Interviewer: One arginine stands out as the only positively charged residue in a site on the WYL domain-containing protein from Sphingomonadaceae. We start from a 65-residue helical minibinder.

Target: MLFPMSEPRKILSLQPSTKTPEEREAEALALLTLAIGRKQCVRWTYNEVDMEAAPQAVYLKKESLYCDAVVTHRNGVKSKELKLGSFRLSGLKGIKLSENGSELWPDIQLSDGRYGVIIAAWGQT

Starting binder: SREEYEALLRIVRRLIRRLRDRARELERHADDPDVRAELEDVRALIEFGDGLEARTEATLRRMAQ

Here is the predicted structure of the unmutated complex.
Amino acid sequence: MLFPMSEPRKILSLQPSTKTPEEREAEALALLTLAIGRKQCVRWTYNEVDMEAAPQAVYLKKESLYCDAVVTHRNGVKSKELKLGSFRLSGLKGIKLSENGSELWPDIQLSDGRYGVIIAAWGQT
Amino acid sequence: SREEYEALLRIVRRLIRRLRDRARELERHADDPDVRAELEDVRALIEFGDGLEARTEATLRRMAQ
């Protein structure tokens, strides 16, 4: 045995290739769903900003996939104030799991009709 | 809405197909502990995707009544 299986694994990586917008959404959906279920943060780049975020819910609205998440770091700098943001999955670049754990955003209202079809949410899988 | 669930079904089916392809690739190298760990993750996501597909199909059937 070359090393313990308990070591933090590198980045979950679905096969990278030339990506269509649909392929980018599918890959983000898989990774965000995994992160929500494991109560882990994720890292991504959005509008040229490197973020670490705690995903709360992934949902389909008007045929687009979105993630509501709390950004905890921007370009390595801890956020001064936390708030729930909404992110279109197709706009997330370089998404990967973080070793940091996530926490439930206490003000989130998953029963709110604005969420459309919820695919994965904190505390539901 | 019905249109939203139909779009979800298309996305989920594409995701499951990609995950199954990835699993087959990883199975060819299952000797490596790092590969085996990724394979476990991929298989868990396939199970989730199959469940979501089934629930989405059931919802669409109810809306057709």

How should we read the outcomes?

Designer: Every structure and effect on binding is a computed estimate, presumably reasonable but never measured. Each mutant is compared with the running best, initially the starting binder, which has no reliable predicted placement on the target.

Interviewer: What do E4W and E38S do?

Designer: They replace glutamates in the binder's first and second helices, whose partners are unknown. Predicted binding is reduced. The mutant has no dependable pose either, so contacts cannot say why.

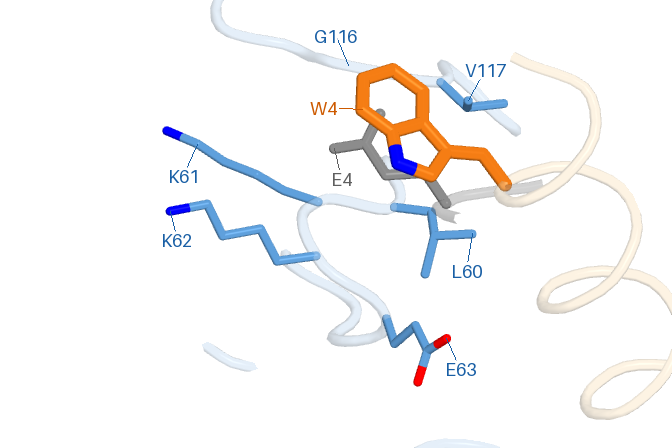
E4W near target Leu60, Glu63 and Val117, with the old side chain gray, the new one orange and target residues blue. Dashes in these pictures mark polar contacts in a single prediction; the discussion ignores those that don't recur across predictions.

Interviewer: And L8I with R22T?

Designer: Both change the first helix, still without known contacts. The mutant underperforms in silico and remains unplaced. Isoleucine and threonine branch near the backbone, which might strain the helix.

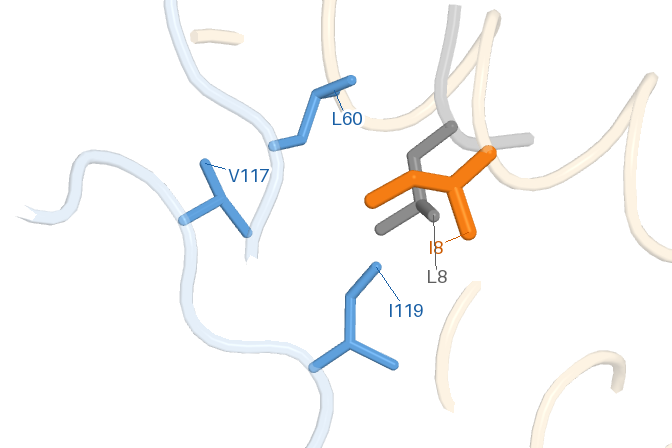
L8I beside target Leu60, Val117 and Ile119.

Interviewer: How about R14K and L15V?

Designer: These first-helix neighbours, with no assigned partners, keep their chemical character but shrink. Predicted binding is reduced, and without a credible pose the cause stays open.

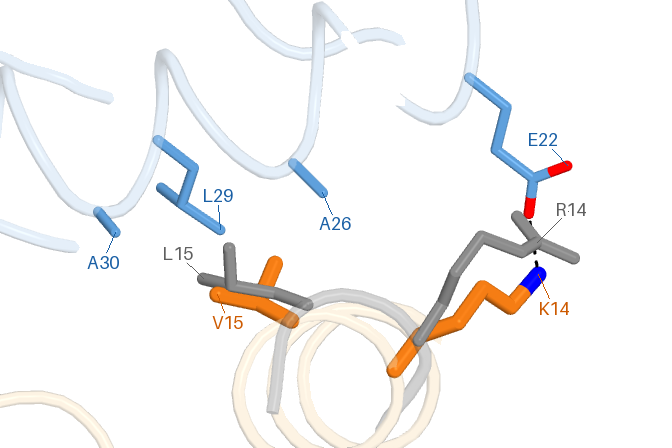
R14K and L15V with target Glu22, Ala26, Leu29 and Ala30.

Interviewer: What about R2V with T59V?

Designer: The old residues lie near opposite ends of the binder, their contacts unknown. Predicted binding is essentially unchanged. No pose emerges, and the starting sequence stays.

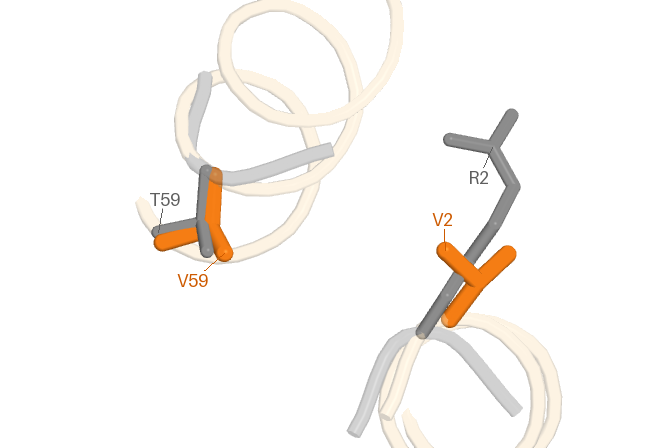
R2V and T59V, with no target residue close enough to draw.

Interviewer: Suppose we take R14F and L15Y?

Designer: The binder's unplaced Arg14 and Leu15 now become aromatic. This mutant underperforms in silico, and its placement is too uncertain to interpret.

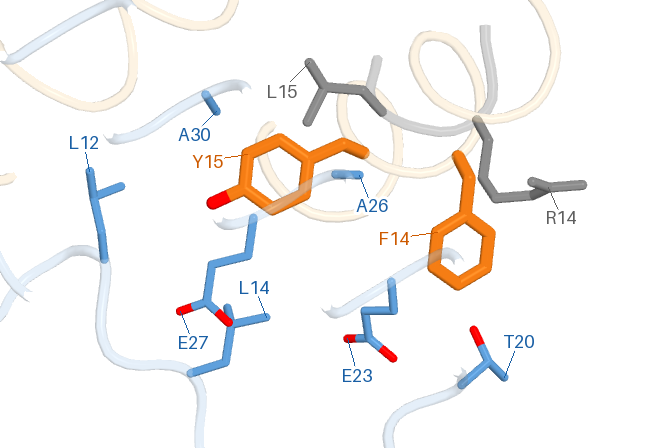
R14F and L15Y near target Glu23, Ala26, Glu27 and Ala30.

Interviewer: And I11A with R22Y?

Designer: One trims a first-helix hydrophobe and the other trades a charge for a ring, neither at a known contact. Predicted binding is reduced. No firm interface appears that could separate their effects.

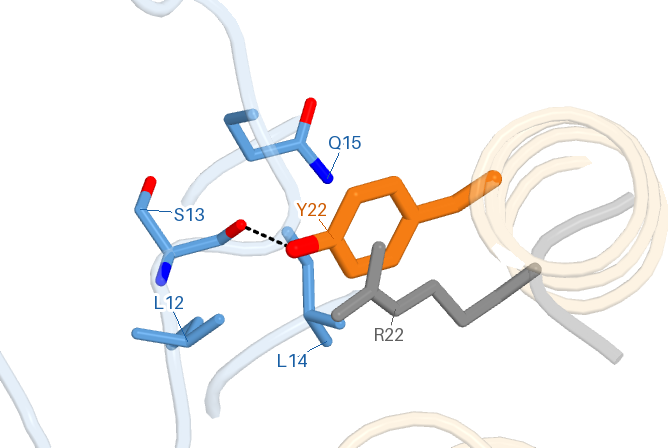
R22Y beside target Leu12, Ser13, Leu14 and Gln15.

Interviewer: What comes of Y5S and R22H?

Designer: Both shorten first-helix side chains with no established partners. The mutant underperforms in silico, again with no trustworthy pose to explain it.

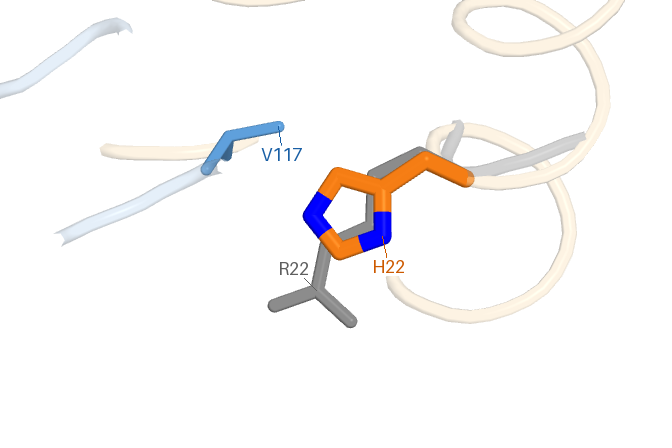
R22H with target Val117 drawn, the old binder laid onto the new pose.

Interviewer: And R14S with F48Y?

Designer: The binder loses an arginine in its first helix and gains a hydroxyl in its second, where contacts are likewise unknown. Predicted binding is about the same, still without a settled pose, so neither is kept.

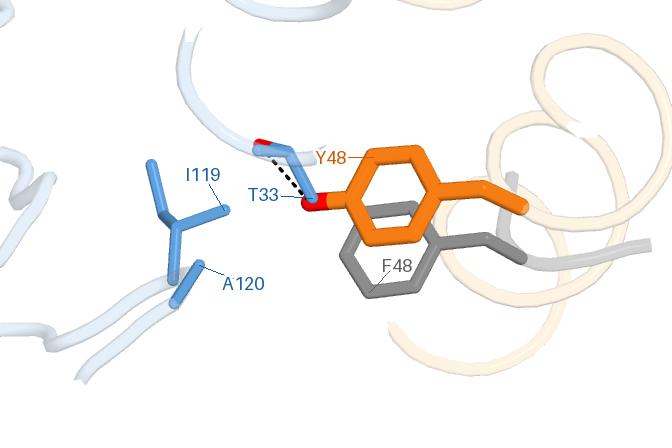
F48Y near target Thr33, Ile119 and Ala120.

Interviewer: What about R18Y with E38A?

Designer: Each removes a charge of unknown role, one per helix. Predicted binding is greatly improved, and this becomes the running best. A defined pose appears, with binder Tyr18 against the target's helical Ala26 and Glu27, and binder Ala38 against target Ile11. The ring plausibly covers the surface left open by the target's small alanine, while losing the glutamate may ease contact with a hydrophobe. Neither mutation can take sole credit.

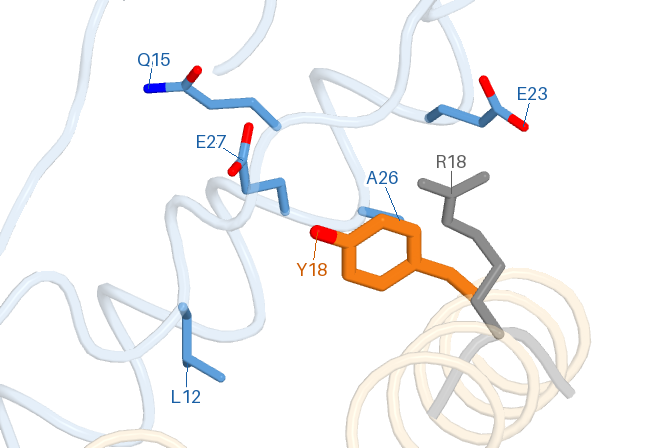
R18Y beside target Glu23, Ala26 and Glu27.

Interviewer: From there, what do L19I and D41E do?

Designer: Binder Leu19 grazes target Ala30. Binder Asp41, in the second helix, forms salt bridges with target Arg9 and Arg38 and rests against target Ile11 and Leu34. Predicted binding is sharply reduced. The pose shifts, binder Ile19 meets target Ala26, and binder Glu41 finds no lasting partner. Aspartate's shorter reach may matter, though the isoleucine could also be responsible.

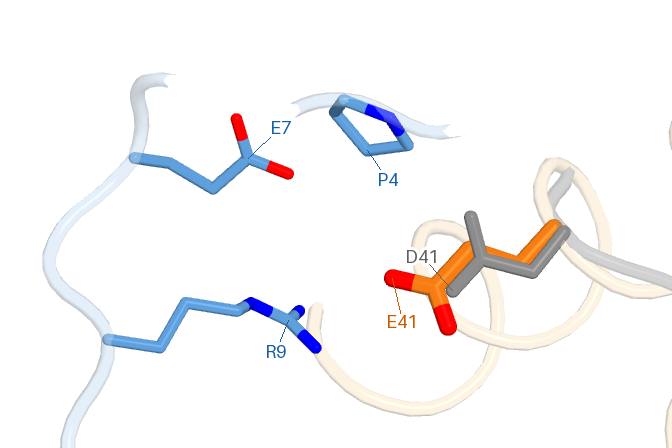
D41E with target Pro4, Glu7 and Arg9, the old binder laid onto the new pose.

Interviewer: And Y5E with L19K?

Designer: Binder Tyr5 lies against Val117 on a target strand, and binder Leu19 brushes target Ala30. The mutant underperforms badly in silico. In a shifted pose, the glutamate still meets Val117, while the lysine only skims target Glu23 and Glu27. Binder Ile11 loses target Leu60, and binder Leu15 loses target Leu29. The added charges probably suit these nonpolar surroundings poorly.

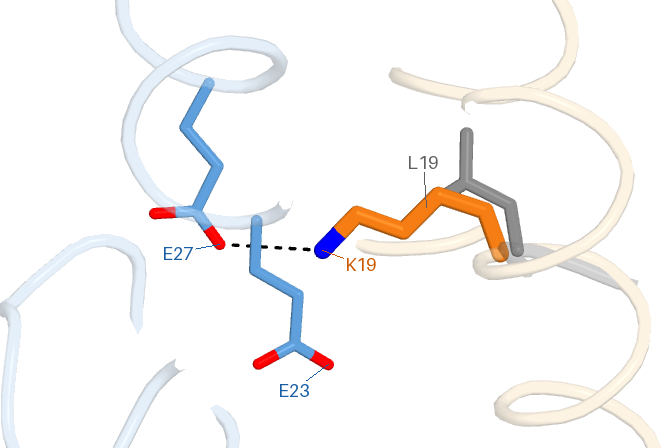
L19K near target Glu23 and Glu27, the old binder laid onto the new pose.

Interviewer: What happens with E4D and L45F?

Designer: Binder Glu4 hydrogen-bonds to the backbone of target Lys62, and binder Leu45 nestles among Ala30, Thr33 and Leu34 on the target helix. Predicted binding is strongly reduced. The aspartate touches target Val117 instead, and the phenylalanine swaps Thr33 for target Leu31. The pose moves, and binder Tyr18 loses target Ala26 and Glu27. The bulkier ring may push the helices out of register, but it is not tested alone.

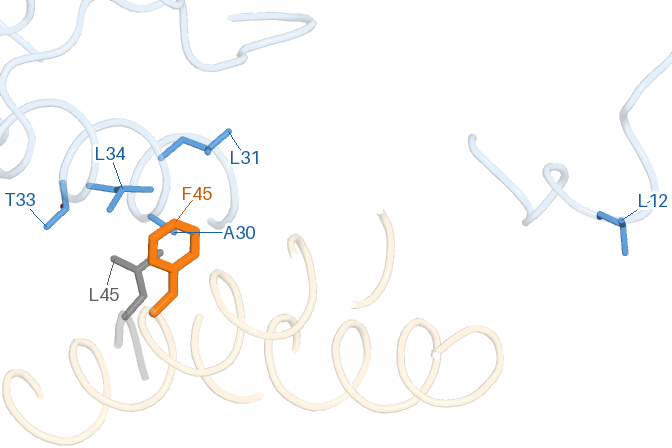
L45F among target Ala30, Leu31, Thr33 and Leu34.

Interviewer: And L19I paired with F48Y?

Designer: Binder Leu19 has its light contact with target Ala30, while binder Phe48 spans target Thr33 and Ile119. In silico, the mutant underperforms by a wide margin. Yet the isoleucine sits against Ala30, and the tyrosine keeps Thr33, reaches target Thr125 and hydrogen-bonds to the Ile119 backbone. These contacts do not explain the loss. L19I appears in two steep declines, which makes it a suspect.

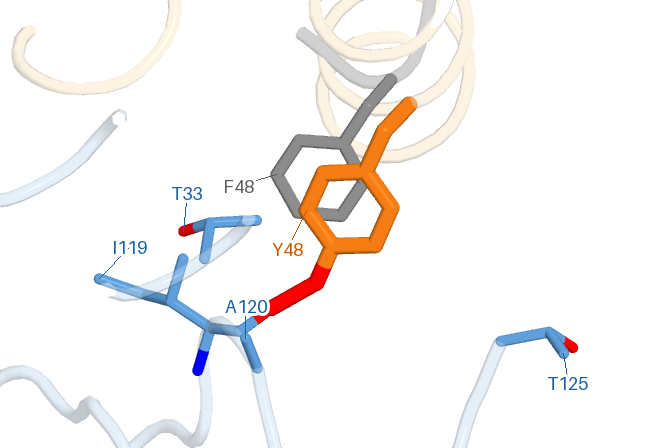
F48Y with target Thr33, Ile119 and Thr125.

Interviewer: How do L15V and L52I fare?

Designer: Binder Leu15 covers target Leu29 and Ala30, and binder Leu52, in the second helix, just reaches target Ile119. Predicted binding is much reduced. The valine touches target Ala26 instead, the isoleucine remains marginal, and binder Phe48 loses Ile119. Leucine's shape may fit position 15 particularly well, since mutants with valine or tyrosine there all fall back, though always alongside another mutation.

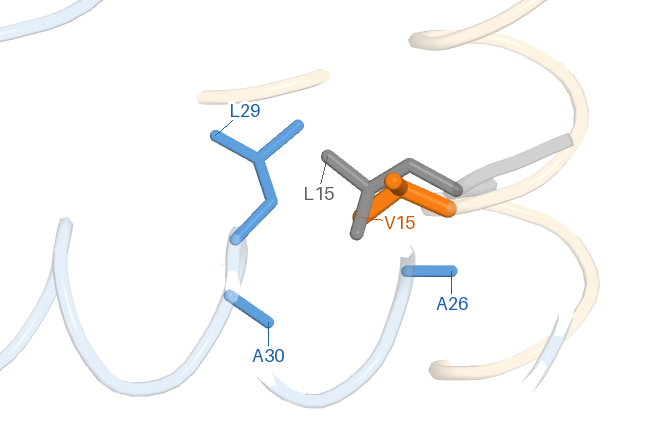
L15V beside target Ala26, Leu29 and Ala30.

Interviewer: What about Y5H with F48M?

Designer: The old rings contact the target's Val117 and its Thr33 and Ile119, respectively. This mutant underperforms heavily in silico. Histidine keeps Val117, but methionine holds only Thr33. Binder Asp41 also loses target Leu34, and binder Leu45 loses Thr33. A flexible chain may brace the second helix less well than a ring, although the histidine could contribute.

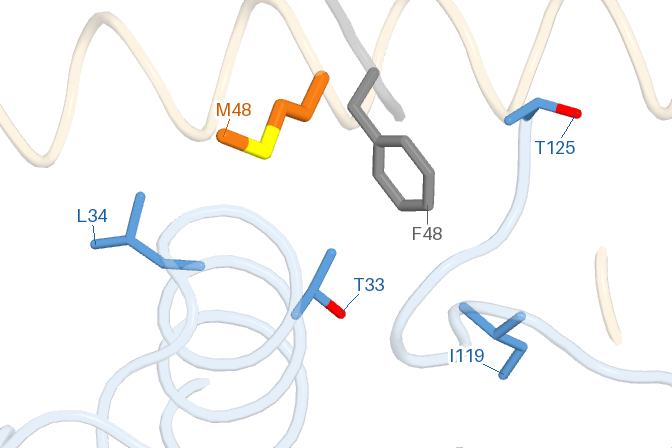
F48M with target Thr33, Leu34 and Ile119.

Interviewer: And E4T with E47R?

Designer: Binder Glu4 has its hydrogen bond to the target Lys62 backbone, while binder Glu47, in the second helix, has no stable target partner. Predicted binding is improved, so both join the running best. Binder Thr4 settles against target Leu60 and Val117, where a small, uncharged side chain plausibly fits. Binder Arg47 makes no persistent contact, but could help through the binder's overall charge or helix stability.

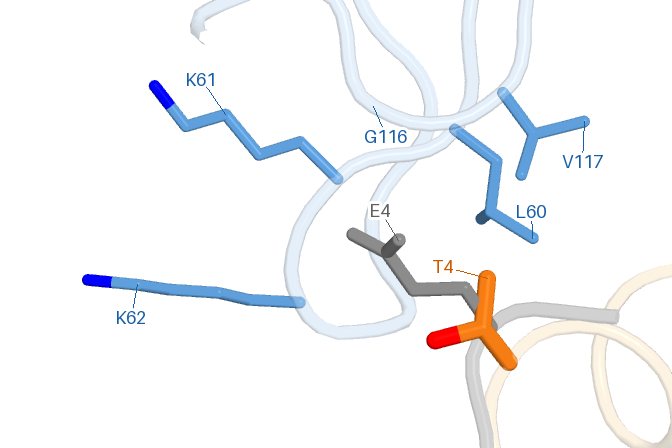
E4T near target Leu60, Lys62 and Val117.

Interviewer: What do A7F and Y18E do?

Designer: Binder Ala7, in the first helix, lightly touches target Leu60 and Glu63. Binder Tyr18 now lies across target Pro16, Ala26 and Glu27. Predicted binding is severely reduced. The phenylalanine spreads over target Glu25, Leu60, Glu63, Ser64 and Leu65, while the new glutamate sits near target Glu23. The pose shifts, parting binder Ile11 from target Leu60 and binder Leu45 from target Leu34. Charge repulsion and the lost tyrosine are likely causes, possibly with crowding at position 7.

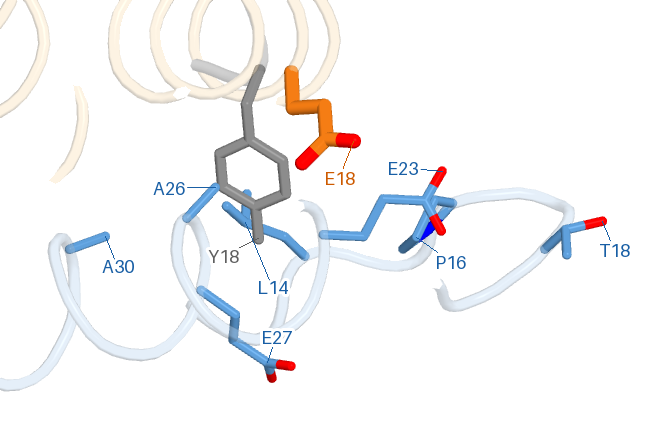
Y18E near target Pro16, Glu23, Ala26 and Glu27.

Interviewer: And Y5W with R22Q?

Designer: Binder Tyr5 rests on target Val117, and binder Arg22 skims target Ile11, Ser13, Leu14 and Pro16. Predicted binding is roughly unchanged, and neither mutation is carried forward. Tryptophan keeps Val117, glutamine meets target Leu12, and binder Leu26 gains target Leu14. Position 5 seems to accept another large aromatic.

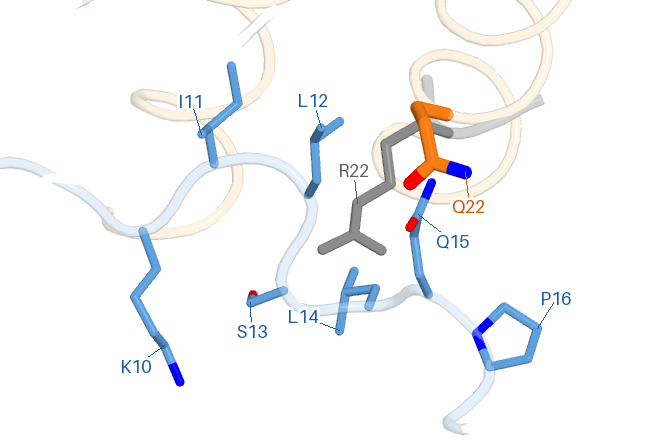
R22Q beside target Ile11, Leu12, Ser13, Leu14 and Pro16.

Interviewer: Which design comes out best overall?

Designer: The one carrying R18Y, E38A, E4T and E47R. It far outperforms the start in silico and has a confidently predicted interface.

Final binder: SRETYEALLRIVRRLIRYLRDRARELERHADDPDVRAALEDVRALIRFGDGLEARTEATLRRMAQ

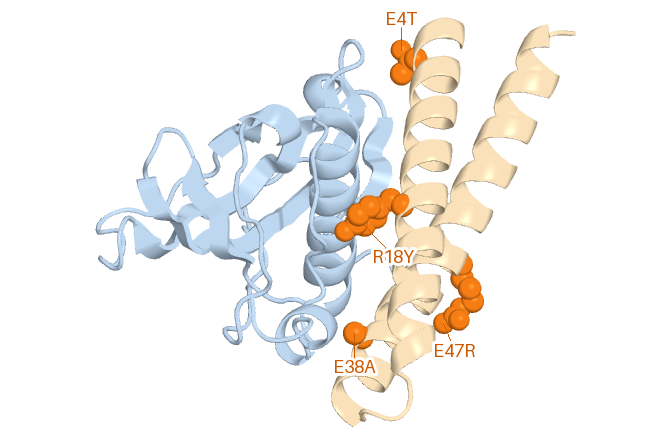
The whole final complex, with the target pale blue, the binder pale orange and side chains that differ from the start as orange spheres.

Interviewer: So what does this target want from a binder?

Designer: The predictions favor two helices presenting a mostly nonpolar face. On the binder's first helix, small Thr4, a large aromatic at position 5, Leu8 and Ile11 together cover the target's strand residues Leu60, Leu65, Val117 and Ile119. Further along, binder Arg14 lies against target Glu22, binder Leu15 fits target Leu29 and Ala30, and binder Tyr18 covers target Pro16, Ala26 and Glu27.

On the second helix, they favor a short acid, Asp41, paired with target Arg38, then Leu45 against target Ala30, Thr33 and Leu34, and Phe48 between target Thr33 and Ile119. Binder Ala38 and Arg47 accompany the gains, though their own contributions are unclear.

They disfavor acids at binder positions 5 and 18, a longer acid at 41, extra bulk at 7 or 45, methionine at 48, and replacing Leu15 or Leu19. Because the mutations come in pairs, each of these preferences remains an inference.